# Nanobody binding to a DNA binding HTH domain-containing protein

A phenylalanine on one helix of the target, a DNA binding HTH (helix-turn-helix) domain-containing protein, sits amid the site covered by this 125-residue nanobody. A short loop lies on one side of it, and a helix bearing two glutamates on the other.

Target sequence: MQVAIPERVIERAIQQKYFNVTAGANFLGISPSTFRIWLKKYDFKPISIDGQILYDKEVLQKFMEDHKL

Starting nanobody: EVQLQASGGGFVQPGGSLRLSCAASGYTLSTYTIGWFRQAPGKEREFVSAINALRSGTTYYADSVKGRFTISRDNSKNTVYLQMNSLRAEDTATYYCAPVYRGGDGEFYSAYDYWGQGTQVTVSS

Modelled complex:
């Protein structure tokens, strides 16, 4: 018997560590528009998970620490 | 699926204290910048306080509540708190918590168009 992990559990785990633009902006405390400007200006490297373009939480956290934000 | 629930309101005399709680089911709050807003009858909703999701734990307060209110986060309980001391009649309002962001104008806005039920705080003169 194979135990299936609900897709919502997997999605929540991914959402804790990897953010789309809206979630990343919320984590950083800025608007999505501002975050999109930052993505280009600071050249944040995206990752792909299940076909979605996401951004690593620790990268964003370290960025904020490095810029004293 | 994620619903932020504000609770802990009540009736209190001027000078009294209350602690509000903001909790979620089905979501971890630790990655969210969370803020408190309040709305008195006939008035617009106004910003009260916010706490960022970063390791810095930076907090923000409206001028009207500085020194009296303290926002805090307890990730082990998946809860954000608003400790309200030295309450005044003008603090009477329905209080809401929501994910927030700071705009380019320096003001705080709700990140999502959802407010929930809120919790009533009544400071009786």
């Amino acid at each position: 018997m194979q135990v299936a992990i609900p897709e919502r559990v997997i999605e929540r785990a991914i959402q804790q560590k990897y953010f789309n633009v809206t979630a990343g902006a919320n984590f950083l405390g800025i608007s999505p528009s501002t975050f999109r400007i930052w993505l280009k200006k600071y050249d944040f490297k995206p990752i792909s998970i299940d076909g979605q373009i996401l951004y690593d939480k620790e990268v964003l956290q370290k960025f904020m620490e490095d810029h004293k934000l | 699926e994620v619903q932020l629930q504000a609770s802990g309101g009540g009736f209190v005399q001027p000078g009294g204290s209350l602690r509000l709680s903001c909790a979620a089911s089905g979501y971890t709050l630790s990655t969210y910048t969370i803020g408190w807003f309040r709305q008195a009858p006939g008035k617009e909703r106004e910003f009260v306080s916010a706490i960022n999701a970063l390791r810095s734990g930076t907090t923000y307060y409206a001028d009207s509540v500085k020194g009296r209110f303290t926002i805090s986060r307890d990730n082990s309980k998946n809860t954000v708190y608003l400790q309200m001391n030295s309450l005044r009649a003008e603090d009477t309002a329905t209080y809401y918590c929501a994910p927030v962001y700071r705009g380019g104008d320096g003001e705080f806005y709700s990140a999502y168009d959802y407010w929930g039920q809120g919790t009533q705080v009544t400071v009786s003169s």

All structures and changes in binding described here come from computation, not experiment. Numbering runs sequentially along each chain rather than by an antibody scheme. Every substitution is in the nanobody, and each variant is made from the best design so far, called the parent.

## CDR3 and CDR2 at the target's loop and helices

The first variant changes tyrosine 101 to asparagine, arginine 102 to isoleucine and serine 110 to proline in CDR3. Tyr101 rests against the target's Ile30 and Ser31, Arg102 pairs backbone to backbone with its Gly29, and Ser110 makes no lasting contact. These substitutions yield a binder predicted to grip far less firmly than the parent. It cannot be placed reliably on the target, perhaps because the ring is lost or proline distorts the loop.

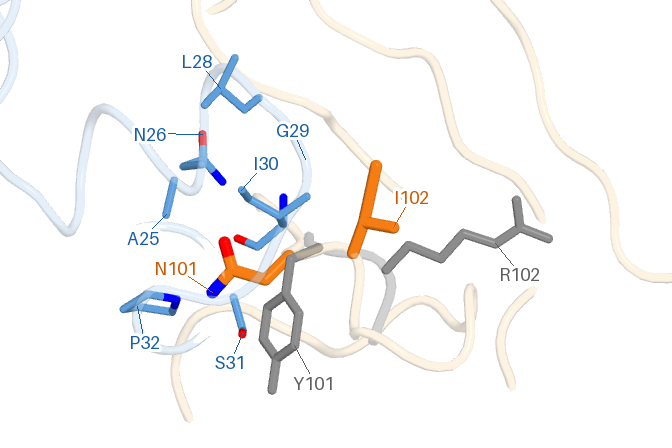
Arginine 102 to isoleucine and tyrosine 101 to asparagine, overlaid on the parent's pose, with old side chains gray, new ones orange and target residues, including Gly29, Ile30 and Ser31, blue. These views use one predicted model apiece and draw its polar contacts as dashes; the text follows the consensus of the predictions, so the two can differ.

Leucine 54 to phenylalanine enlarges a CDR2 residue nestled among the target's Phe27, Gln61 and Met64. The predicted outcome is a large loss of binding. No dependable bound structure emerges, suggesting that this patch has too little room for a rigid ring.

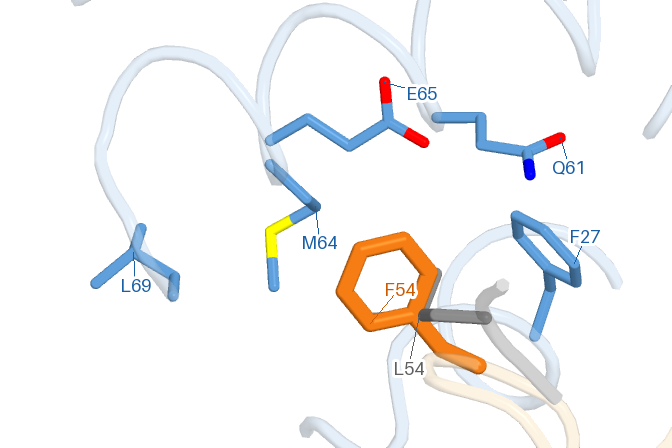
Leucine 54 to phenylalanine, beside target Phe27, Gln61 and Met64.

Valine 100 to threonine puts a hydroxyl on a CDR3 residue that grazes the target's Asn26 and Gly29. As modelled, this is a gain for binding, and the variant becomes the parent. Thr100 grazes the same residues, while the binder's Gly26 loses a backbone hydrogen bond to target Arg12. A similarly sized polar group may suit these surroundings, but the contacts do not explain the gain.

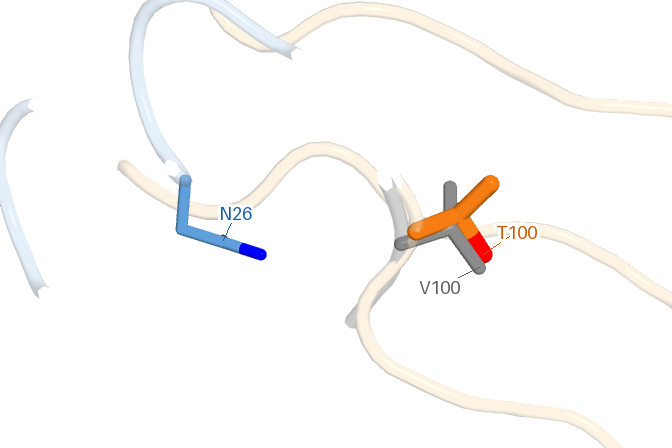
Valine 100 to threonine, beside target Asn26.

## CDR1 and its neighbours around the target's Asn26

The next variant combines threonine 31 to tyrosine in CDR1 with tyrosine 101 to histidine and tyrosine 109 to valine in CDR3. Thr31 leans on the target's Phe19 and Tyr101 on its Ile30 and Ser31, while Tyr109 has no regular partner. Against the parent, predicted binding is far worse. The binding position is uncertain, and either crowding at position 31 or poorer packing at 101 could contribute.

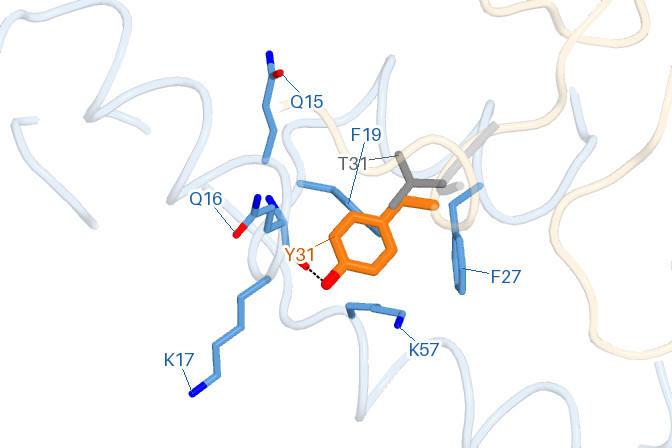
Threonine 31 to tyrosine, near target Gln16, Phe19 and Phe27.

Threonine 33 to histidine in CDR1 comes with leucine 54 to arginine and arginine 55 to glycine in CDR2. Thr33 hydrogen-bonds to the target's Asn26 and meets its Gly29, and Leu54 covers the Phe27 patch. Arg55 forms salt bridges with target Glu58 and Glu65 and also contacts Gln61. The resulting binder is expected to hold far less firmly than the parent. It finds no clear placement, plausibly because hydrogen bonding, hydrophobic packing and charge pairing are all disturbed.

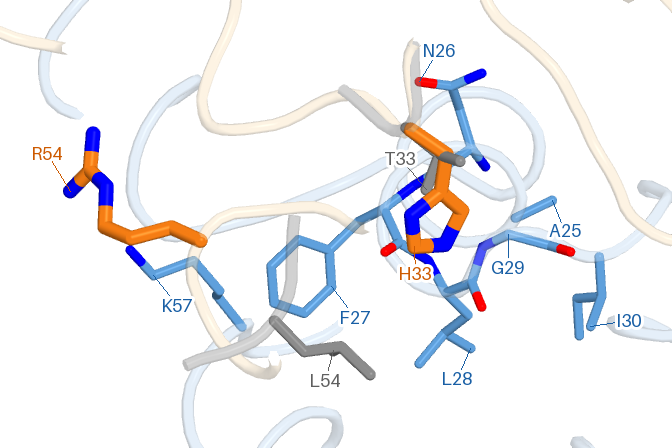
Threonine 33 to histidine and leucine 54 to arginine, overlaid on the parent's pose near target Asn26, Phe27 and Gly29.

Threonine 31 to alanine, threonine 33 to tyrosine and arginine 102 to glutamine alter residues touching the target's Phe19, Asn26 and Gly29, respectively. The computed outcome is a large loss of binding. The new contacts are unresolved, though a tyrosine may be too bulky so near the target's backbone.

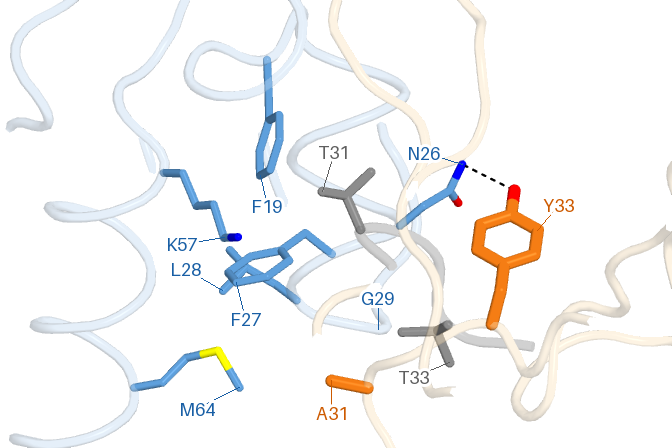
Threonine 33 to tyrosine and threonine 31 to alanine, near target Phe19, Asn26 and Gly29.

Another variant takes glycine 26 to threonine, threonine 33 to isoleucine and tyrosine 101 to isoleucine. The parent's Gly26, in CDR1, has no stable partner, whereas Thr33 bonds to target Asn26 and Tyr101 covers target Ile30 and Ser31. By prediction, this is a heavy loss for binding. No trustworthy complex results. Isoleucine keeps threonine's branching but lacks its hydroxyl, which is one possible cause.

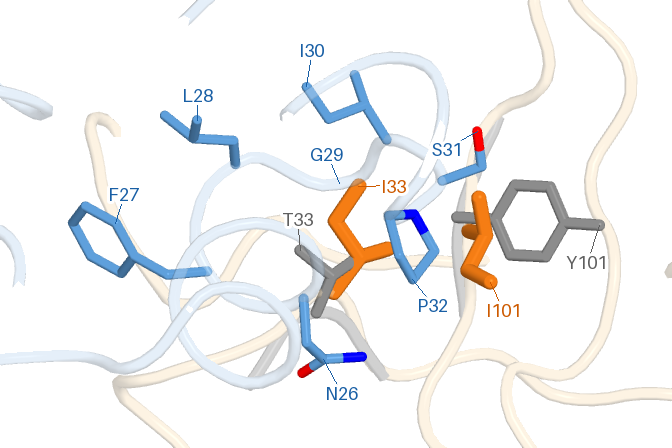
Tyrosine 101 and threonine 33, each to isoleucine, overlaid on the parent's pose near target Asn26, Ile30 and Ser31.

Tyrosine 32 to arginine in CDR1 joins proline 99 to arginine and tyrosine 101 to methionine in CDR3. Tyr32 lies against the target's Asn26, which Pro99 just brushes, and Tyr101 meets its Ile30 and Ser31. Compared with the parent, modelled binding is much worse. Placement is unreliable, and fitting two long, charged side chains near the same asparagine may be part of the difficulty.

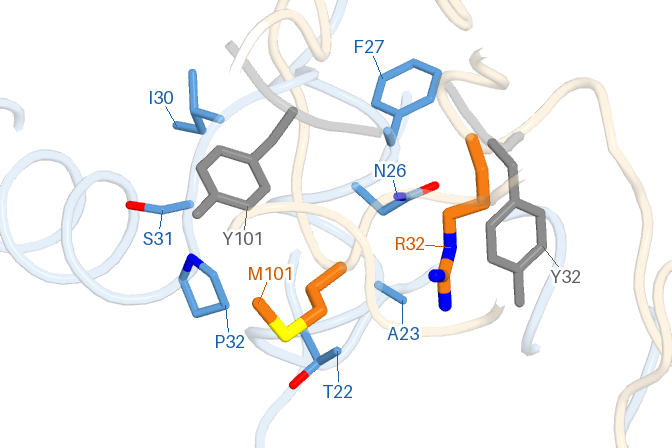
Tyrosine 101 to methionine and tyrosine 32 to arginine, overlaid on the parent's pose near target Asn26, Ile30 and Ser31.

Threonine 33 to serine, alone, removes a methyl group from the residue that bonds to target Asn26 and rests on Gly29. It yields a binder predicted to grip far less firmly than the parent. Although the hydroxyl remains, there is no well-defined complex. The methyl probably fills space or holds the hydroxyl in its bonding orientation.

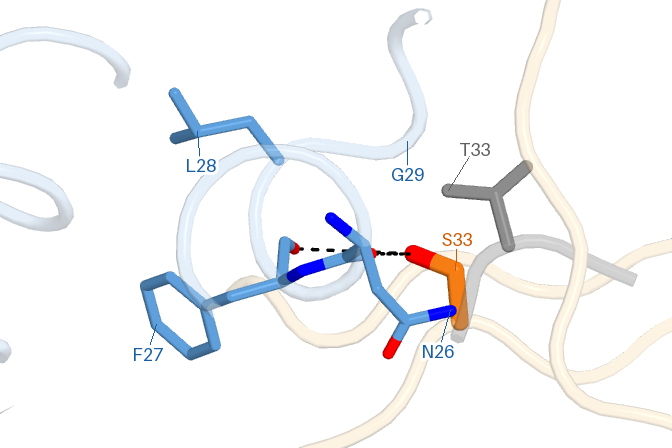
Threonine 33 to serine, beside target Asn26 through Gly29.

Tyrosine 32 to threonine, threonine 33 to asparagine and arginine 55 to histidine replace two partners of the target's Asn26 and the residue bridging its Glu58 and Glu65. The expected outcome is a large drop in binding. The bound arrangement is unclear. Asparagine may not reproduce threonine's fit, and a short, mostly neutral histidine is unlikely to keep both salt bridges.

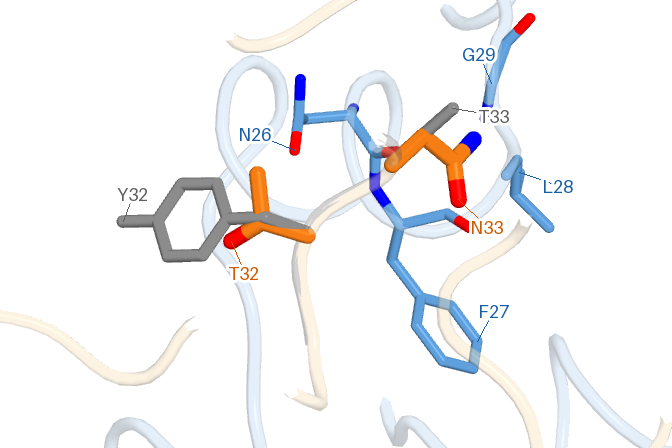
Threonine 33 to asparagine and tyrosine 32 to threonine, overlaid on the parent's pose near target Asn26 through Gly29.

## The rim and the adjoining loop contacts

Glutamate 107 to arginine reverses a CDR3 charge that has no sustained contact with the target. In the prediction, this is a loss for binding. Arg107 also stays clear, while the binder's Gly26 regains its bond to target Arg12 and Thr28 settles against target Gln16. These added contacts leave the loss unexplained.

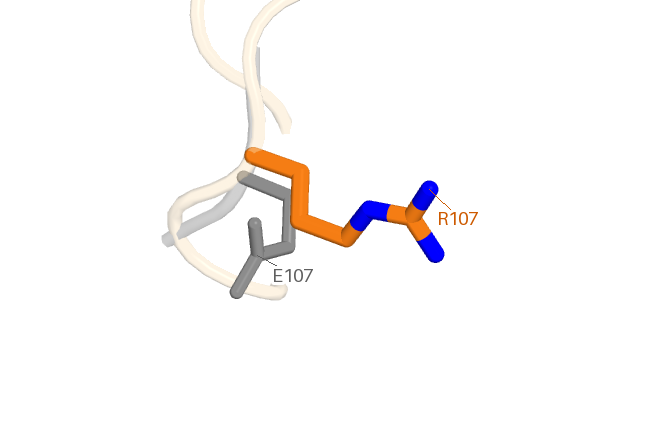
Glutamate 107 to arginine, with no target residue close enough to draw.

Tyrosine 32 to methionine and threonine 58 to arginine are next combined with glutamate 107 to arginine. Tyr32 lies against target Asn26, while Thr58, in CDR2, and Glu107 have no regular partners. Set against the parent, computed binding is better, and all three carry forward. Met32 only skims the target's Asn26 and Arg58 its Leu69. The binder's Thr28 gains a hydrogen bond and packing with target Gln16, and Thr33 gains packing with Asn26. CDR1 may sit more snugly, but no single substitution can be credited, and Arg107 alone is unfavorable.

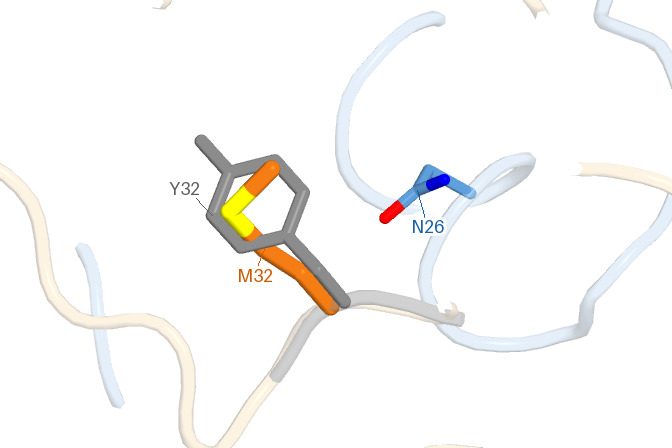
Tyrosine 32 to methionine, beside target Asn26.

Threonine 100 to phenylalanine places a ring where the parent lightly touches target Asn26 and Gly29. This yields a binder expected to grip much less firmly. Phe100 makes the same glancing contacts, while the binder's Thr33 gains a hydrogen bond to Asn26 but loses its packing against Gly29. The added bulk may push Thr33 out of its seat.

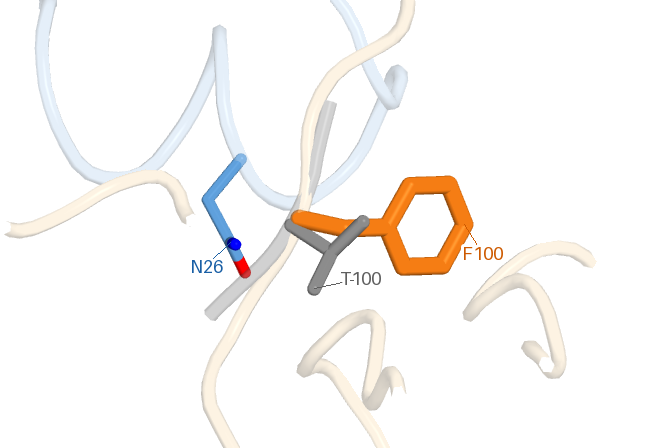
Threonine 100 to phenylalanine, beside target Asn26.

Tyrosine 27 to phenylalanine in CDR1 accompanies threonine 33 to alanine and leucine 54 to phenylalanine. Tyr27 brushes the target's Arg12, Thr33 holds its Asn26 and Gly29, and Leu54 meets its Phe27, Gln61 and Met64. The modelled outcome is a large loss of binding. No convincing placement appears, consistent with the sensitivity of positions 33 and 54 when each is changed alone.

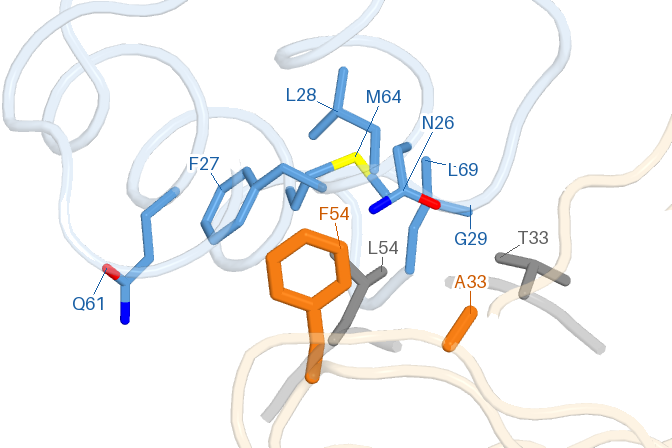
Leucine 54 to phenylalanine and threonine 33 to alanine, near target Asn26, Phe27 and Met64.

## The CDR1 and CDR3 flanks

Threonine 28 to asparagine, tyrosine 101 to glycine and arginine 102 to asparagine alter both flanks. Thr28 hydrogen-bonds to the target's Arg12 and Gln16, Tyr101 covers its Ile30 and Ser31, and Arg102 bonds to its Gly29 backbone. As computed, this is a major loss for binding. The complex is poorly defined, possibly because glycine both removes the ring and loosens the neighbouring backbone.

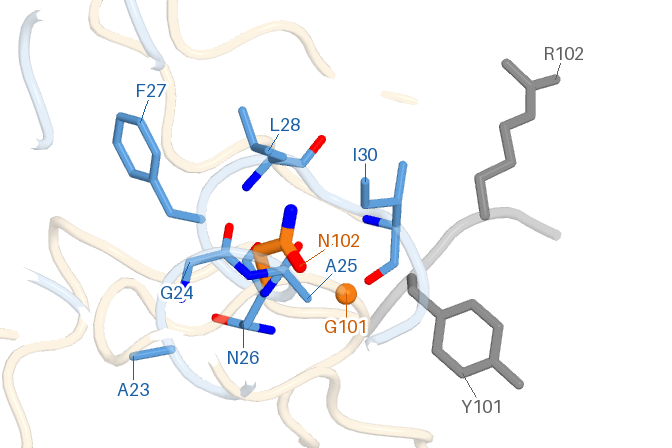
Arginine 102 to asparagine and tyrosine 101 to glycine, overlaid on the parent's pose near target Asn26, Leu28 and Ile30.

Glycine 26 to leucine in CDR1 comes with glycine 104 to proline and tyrosine 112 to serine in CDR3. Gly26 grazes target Arg12, and the other two make no consistent contact. Relative to the parent, predicted binding is better, so all three are kept. None of the new residues holds on to the target, and the binder's Thr28 loses its hydrogen bond to Gln16. The contacts offer no explanation, though proline might help by stiffening CDR3.

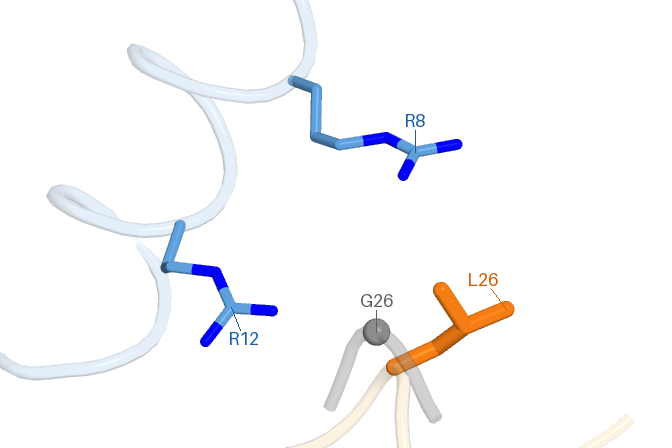
Glycine 26 to leucine, near target Arg8 and Arg12.

Leucine 26 to glutamine is combined with threonine 31 to asparagine and tyrosine 101 to arginine. Leu26 has no fixed partner, Thr31 leans on the target's Phe19, and Tyr101 on its Ile30 and Ser31. The resulting binder is predicted to grip far less firmly than the parent. It docks differently, with neither Gln26 nor Asn31 engaged, and Arg101 bonds to the backbone of target Leu28 while lying against Ile30 and Leu69. These contacts apparently do not make up for the original arrangement.

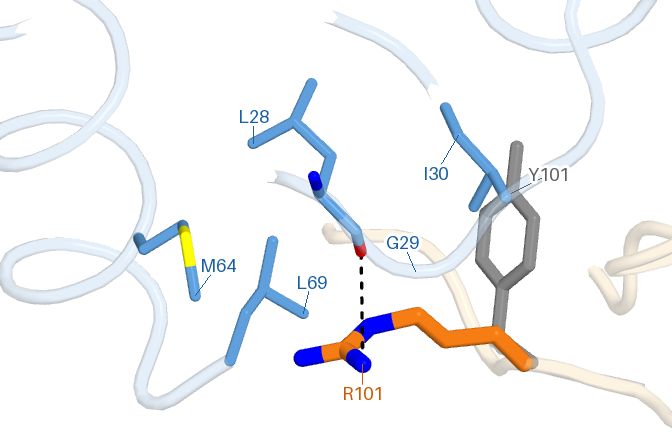
Tyrosine 101 to arginine, with the parent overlaid on the new pose, near target Leu28, Ile30 and Leu69.

## The interface as a whole

The best design carries valine 100 to threonine; tyrosine 32 to methionine, threonine 58 to arginine and glutamate 107 to arginine; and glycine 26 to leucine, glycine 104 to proline and tyrosine 112 to serine. Its predicted binding is far better than the starting nanobody's, with moderate confidence in the modelled interface.

Final nanobody: EVQLQASGGGFVQPGGSLRLSCAASLYTLSTMTIGWFRQAPGKEREFVSAINALRSGRTYYADSVKGRFTISRDNSKNTVYLQMNSLRAEDTATYYCAPTYRGPDGRFYSASDYWGQGTQVTVSS

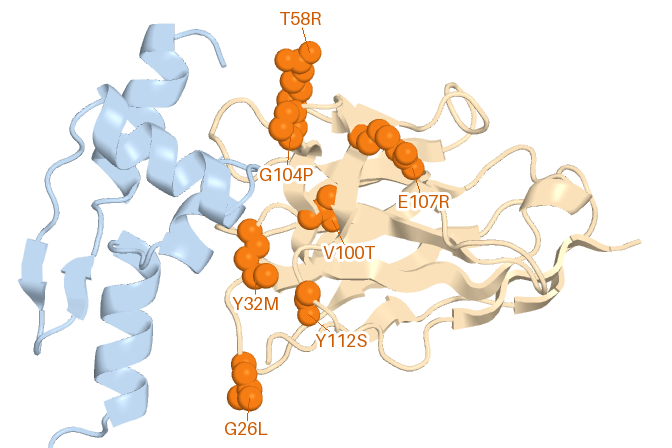
The final complex, with the target pale blue, the binder pale orange and side chains that differ from the start as orange spheres.

The predictions favor keeping the central contacts and varying the residues around them. The clearest preferences are for threonine at binder position 33, against the target's Asn26 and Gly29, and leucine at 54, against its Phe27, Gln61 and Met64. Even serine at the first or phenylalanine at the second is strongly disfavored. At position 100, small, polar threonine is preferred to valine, and strongly to phenylalanine.

Less directly, because these residues change only in combinations, the predictions favor a small threonine at 31 against target Phe19, a long, positive arginine at 55 for its Glu58 and Glu65, an aromatic tyrosine at 101 over its Ile30 and Ser31, and a backbone at 102 that can bond to its Gly29. They argue against adding bulk at the centre, trimming these side chains or replacing several at once. The predicted gains come from positions with little or no target contact, together with position 32, though not every change at the rim helps.